Substitutions in a nanobody against the pyocin activator PrtN

The target was the pyocin activator protein PrtN from Xanthomonadaceae, possibly a single domain of it. The site combined a largely hydrophobic loop with neighbouring helices and several charged side chains.

Target sequence: MAAWVQRIPAMADQMPASPLLAAEHALVQRYGELMDSAALTEFFKFPHERALGRAASKDDFPVPVFRLAGRNGWFARTRDVAAWLTQLAPPSP

Starting nanobody (VHH, 126 residues): QVQLQESGGGLVAAGGSLRLSCAASGNISRLKAMGWYRQAPGKERELVASIWSTGSTDYADSVKGRFTISRDNAKNTVYLAMASLKPEDTAVYYCAASRSYYTEGPYPTEKDYDYWGQGTQVTVSS

The two are predicted to dock like this:
């Protein structure tokens, strides 16, 4: 076994942030890699998309948000929402 | 009015490691993002790594798996751990910071950062 050949450079790089990776995977399965205004409204429990738009426009949103050219509404990367989520709640039993 | 001070640069042999630090001072409440950019001679400045205050990170493809960005919110300091360094990593490394979660697209770009440090030289010898 040639352990020297496999200085496992990927082991340190592959050490997962397990709660983050699990949350990201689950949210990507439900929403895809980007969450649009409808998905963000649902996830953050805004009463309607207009309320979400007001929060995003005030730069008072808890995750990074952006616009896409030629598209209406607000978007967020699902991975950024997952990161926010793992900082809020303790792990469920 | 934010001041960014980089440190930790220097000369290192190929395959070696180095850790950069960037301390933010001044009116630093509500910084939302910090990151590292680099510029090699005759080249344009390029993203190396960025980190949001939520902990979410982004890396250039050329450094994925070798570099790790991290942040100490209590000290308003961001770090770049660089491993498996190559001669092509030779550049001046700049720290940058932003007060906004808003970006023009799904990935932060140079235009999204309002504050810049003066840079620290990293030289990787072959």

All structures and binding effects here were computed, not measured. Numbering runs sequentially along each chain, without an antibody scheme.

At the start, the binder's CDR3 lay along target loop residues P62 to F66. In CDR2, W52 rested on target P64, S56 and the T57 backbone hydrogen-bonded to target D80 and R79 respectively, and D58 formed salt bridges with target R77 and R79. Each design was built on the current lead and compared with it.

G55S changed a CDR2 glycine that grazed target Q87. With it, the binder was predicted to bind as before. Serine made the same marginal contact and was not kept.

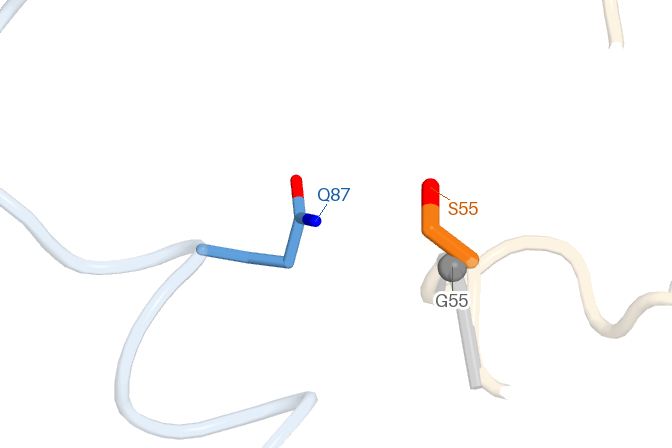
G55S beside target Q87, with the old side chain gray, the new one orange and target residues blue. The close-ups each come from a single predicted structure, whose polar contacts are dashed; some don't hold up in repeat predictions, and the text doesn't count them.

G105N replaced a CDR3 glycine lightly touching target F66 and R67. Under G105N, predicted affinity held steady. Asparagine brushed F66 and binder Y101 gained contact with target F61, without evident benefit.

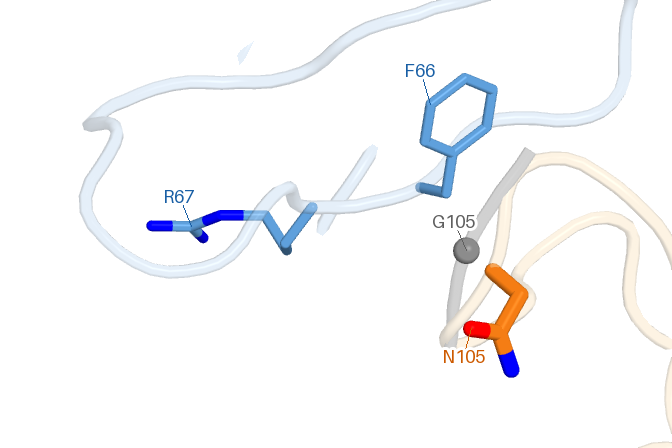
G105N with target F66 and R67.

Y101P removed a CDR3 tyrosine that lay against target P62, V63 and P64 and paired backbone to backbone with V65. The variant was expected to bind less tightly than the current lead. No reliable pose emerged, but proline lacks an amide hydrogen and restricts the chain, so it may have disrupted that pairing.

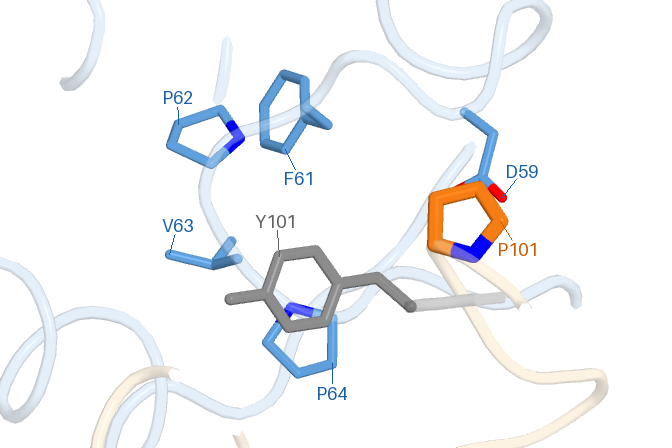
Y101P laid onto the earlier pose, with target D59 and F61 to P64.

T54I altered a CDR2 threonine whose backbone hydrogen-bonded to target Q87. The modelled binder now bound more readily, and this became the current lead. Isoleucine kept the bond and settled against target V63, P64, D80 and W84. Exchanging a hydroxyl for more hydrocarbon probably filled a mostly nonpolar patch that threonine had left open.

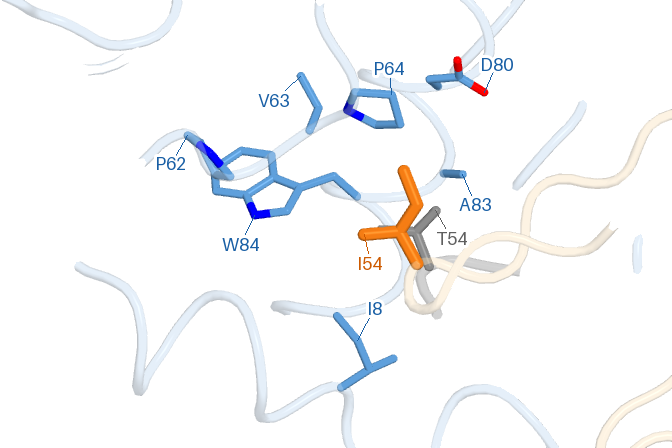
T54I, the old binder laid onto the new pose, with target V63, P64, D80, A83 and W84.

Y102I replaced a CDR3 tyrosine resting on target W74. Computed affinity went up, and the substitution was carried forward. Isoleucine contacted both W74 and target D59, suggesting that an aromatic ring was unnecessary here and an aliphatic chain fitted better.

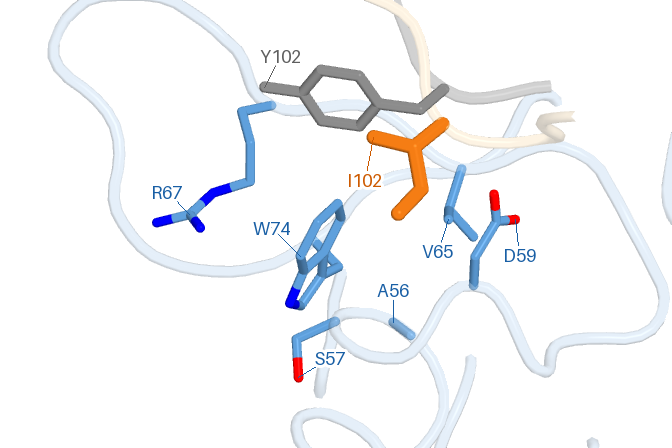
Y102I with target S57, D59, V65 and W74.

I102R put a charge on that same residue, between target D59 and W74. The variant was expected to bind as well as the current lead, so isoleucine stayed. Arginine retained both contacts, adding a salt bridge to D59 and a hydrogen bond to the target S57 backbone. The cost of desolvating and ordering it may have cancelled those gains.

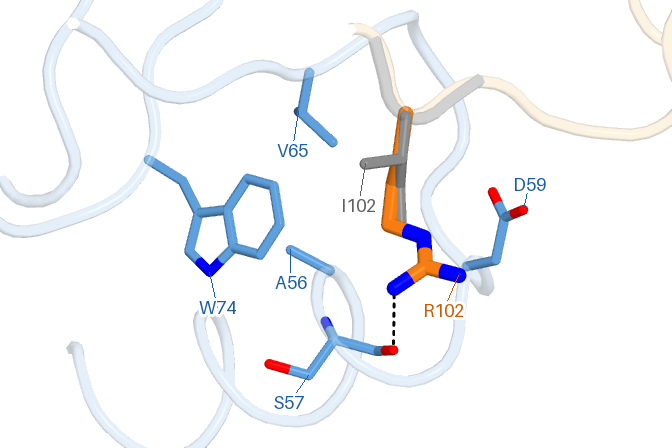
I102R with target S57, D59 and W74.

R30M changed a CDR1 arginine with no lasting target contact. Predicted binding remained about the same. Methionine did not engage the target either, which likely explained the indifference.

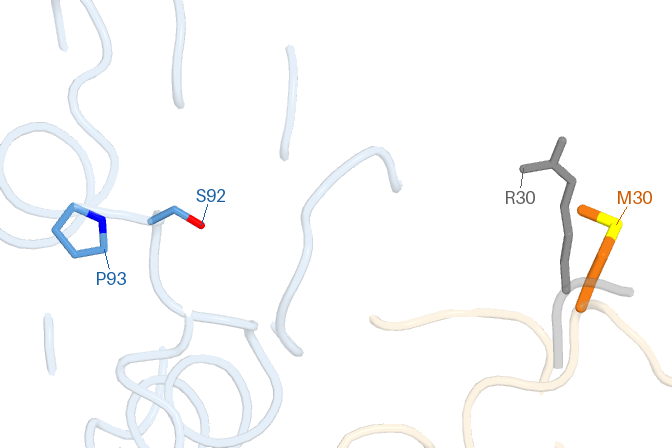
R30M with target S92 and P93.

S100A took the hydroxyl from a CDR3 serine hydrogen-bonded to target D59. Under S100A, modelled affinity went down. Alanine only skimmed D59, so the bond between hydroxyl and carboxylate had probably been contributing.

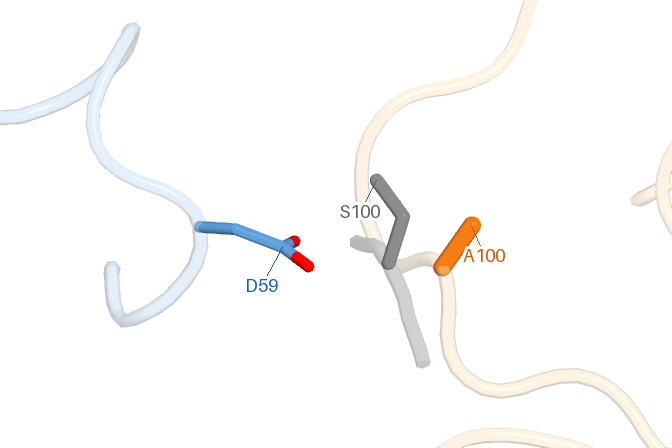
S100A with target D59.

R30K returned to the CDR1 arginine outside the interface, this time preserving its charge. The variant was predicted to match the current lead. Lysine also found no steady partner, and arginine remained.

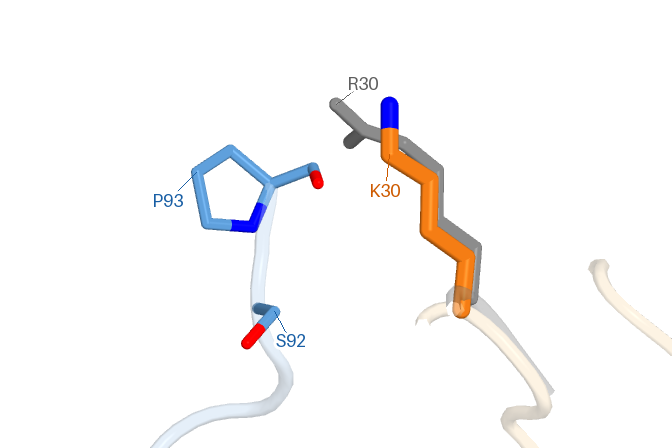
R30K with target S92 and P93.

Y101W enlarged the ring lying on target P62, V63 and P64, at a position whose backbone now bonded to target D59 as well as V65. The binder was predicted to bind less readily. Tryptophan kept those contacts and added a hydrogen bond to the target F61 backbone, but the pose shifted. Accommodating its bulk may have compromised the fit elsewhere.

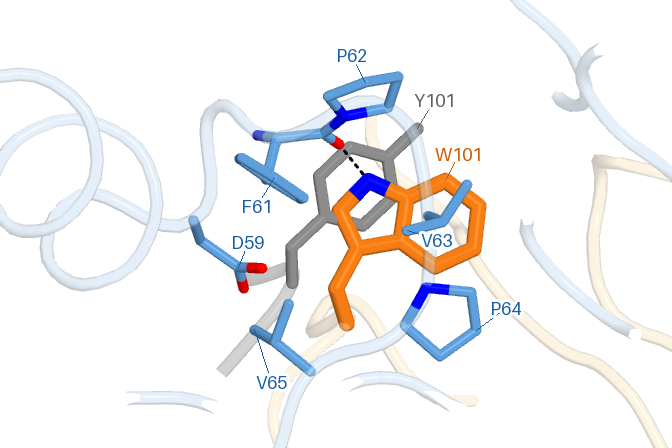
Y101W with target D59 and F61 to V65.

P106D replaced a CDR3 proline that sat against target F66 and R77, its backbone hydrogen-bonded to R77. Computed affinity fell. Aspartate held no stable contact, despite the positive charge on R77. Proline's nonpolar ring and its constraint on the loop were probably both missed.

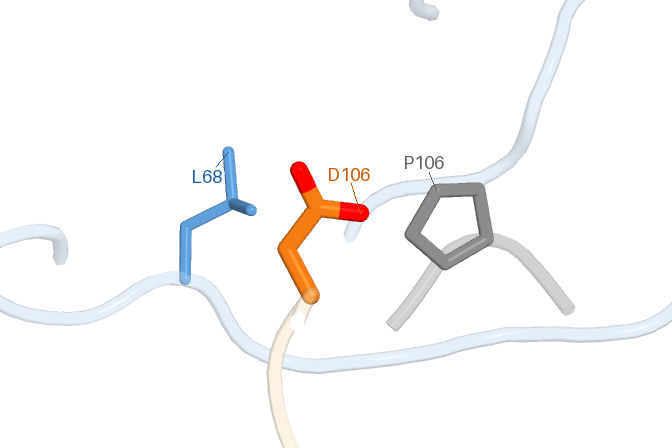
P106D, the old binder laid onto the new pose, with target L68.

T103V swapped a hydroxyl for a methyl on a CDR3 residue whose backbone paired with that of target V65. The variant was expected to bind more tightly and became the current lead. Valine preserved the pairing and leaned on target F66, while binder I102 gained contact with target S57. A nonpolar group of nearly the same shape likely suited the phenyl ring better.

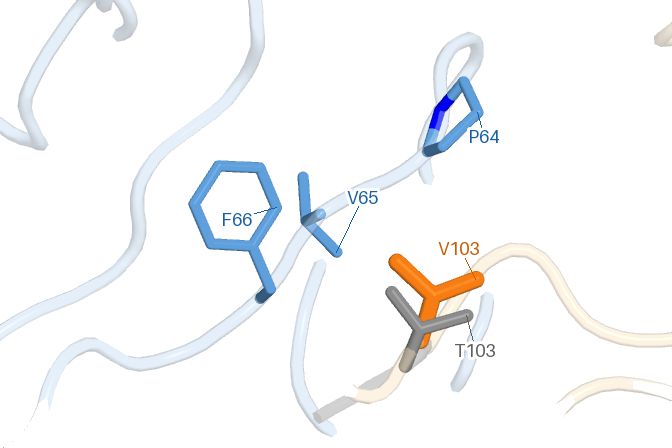
T103V with target P64, V65 and F66.

S53D introduced an acid at a CDR2 serine that just reached target Q87. The modelled binder bound as before, and serine stayed. Aspartate remained peripheral, and a new contact between binder Y101 and target F61 again brought no clear gain.

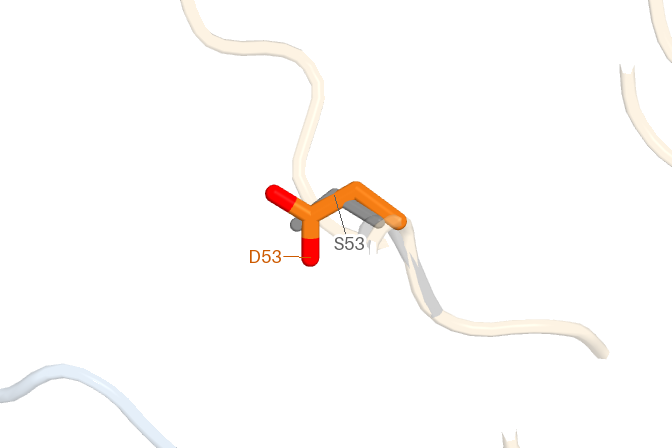
S53D, with no target residue close enough to draw.

P106G removed the proline ring from its place against target F66 and R77. Under P106G, predicted affinity dropped sharply. Glycine retained the backbone bond to R77 but lost the packing, and probably loosened the loop. Together with the aspartate result, this pointed to the ring itself as important.

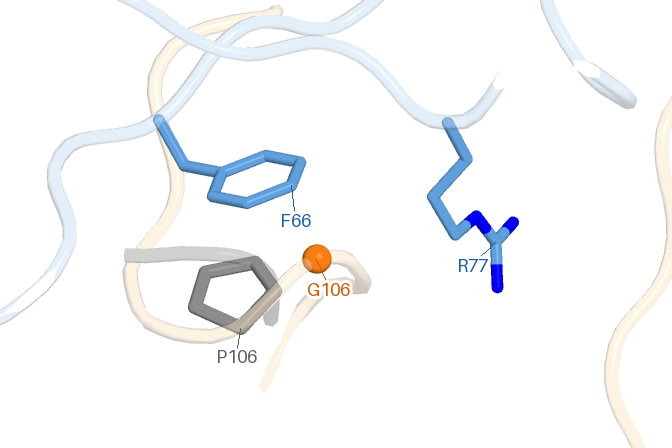
P106G with target F66 and R77.

Y101N put a small amide in place of the ring covering target P62, V63 and P64. The variant was expected to bind more tightly than the current lead, and replaced it. Asparagine gave up P62 but kept V63, P64 and the backbone bonds to target D59 and V65, while hydrogen-bonding to the target F61 backbone. Tryptophan had made that bond too, so the advantage probably lay in making it with a compact side chain that left the pose undisturbed.

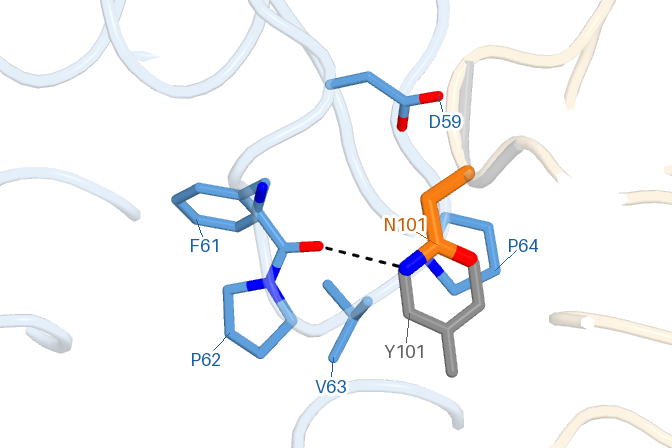
Y101N with target D59 and F61 to P64.

G105Y placed a large ring at the CDR3 glycine that brushed target F66. The binder was predicted to bind far less readily. Tyrosine also scarcely touched F66, so the contacts did not explain the loss. Since asparagine had been tolerated in an earlier lead, bulk in this loop seemed a likelier problem than a strict need for glycine.

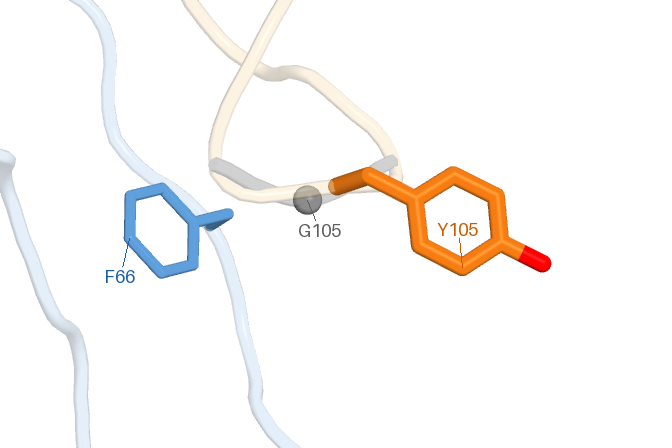
G105Y with target F66.

Y107F removed the hydroxyl from a CDR3 tyrosine in faint contact with target R77. Computed affinity held steady, and tyrosine was retained. Phenylalanine lost that contact, which had apparently contributed little.

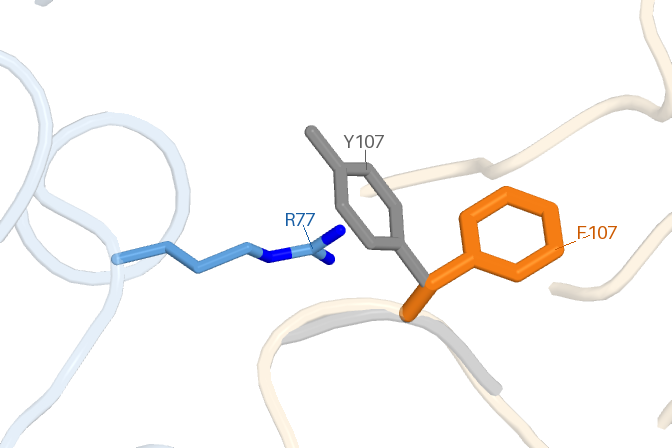
Y107F with target R77.

E104Q neutralized a CDR3 glutamate at the fringe of target F66 and R67. The variant was expected to bind about as well as the current lead and was not adopted. Glutamine made the same glancing contacts, suggesting that the charge mattered little.

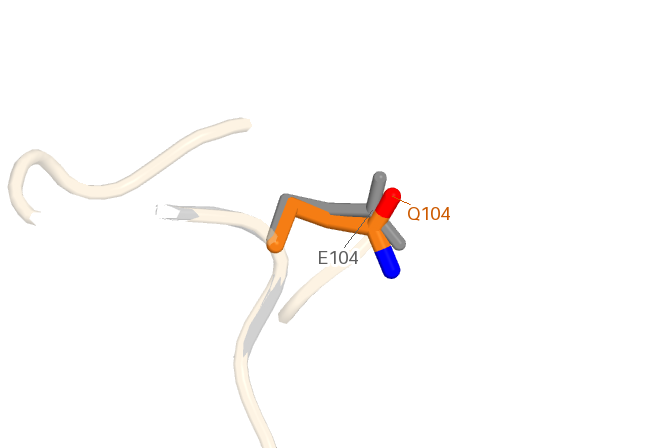
E104Q, with no target residue close enough to draw.

The best design overall carried T54I, Y101N, Y102I and T103V. It was predicted to bind far better than the starting nanobody, with a confidently modelled interface.

Its sequence: QVQLQESGGGLVAAGGSLRLSCAASGNISRLKAMGWYRQAPGKERELVASIWSIGSTDYADSVKGRFTISRDNAKNTVYLAMASLKPEDTAVYYCAASRSNIVEGPYPTEKDYDYWGQGTQVTVSS

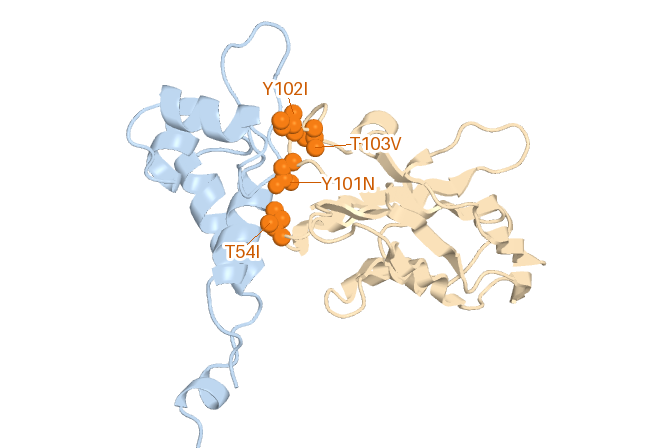
The whole final complex, with the target pale blue, the binder pale orange and side chains that differ from the start as orange spheres.

For this target, the predictions favored branched aliphatic side chains at binder position 54, against target V63, D80, A83 and W84; at 102, against target S57, D59 and W74; and at 103, against target P64 and F66. Arginine served about equally well at 102. They also favored a compact asparagine at 101 to reach the target F61 backbone, serine at 100 for target D59, and proline at 106 against target F66 and R77, with the backbones of 101 and 103 paired to target V65. Binder W52, S56, T57 and D58 kept their contacts in the best design, although no substitution tested them.

The predictions disfavored proline or tryptophan at binder position 101, tyrosine at 105, and loss of the S100 hydroxyl or the P106 ring. The substitutions tried at 30, 53, 55, 104 and 107, all at or beyond the edge of the interface, left predicted binding about where it was.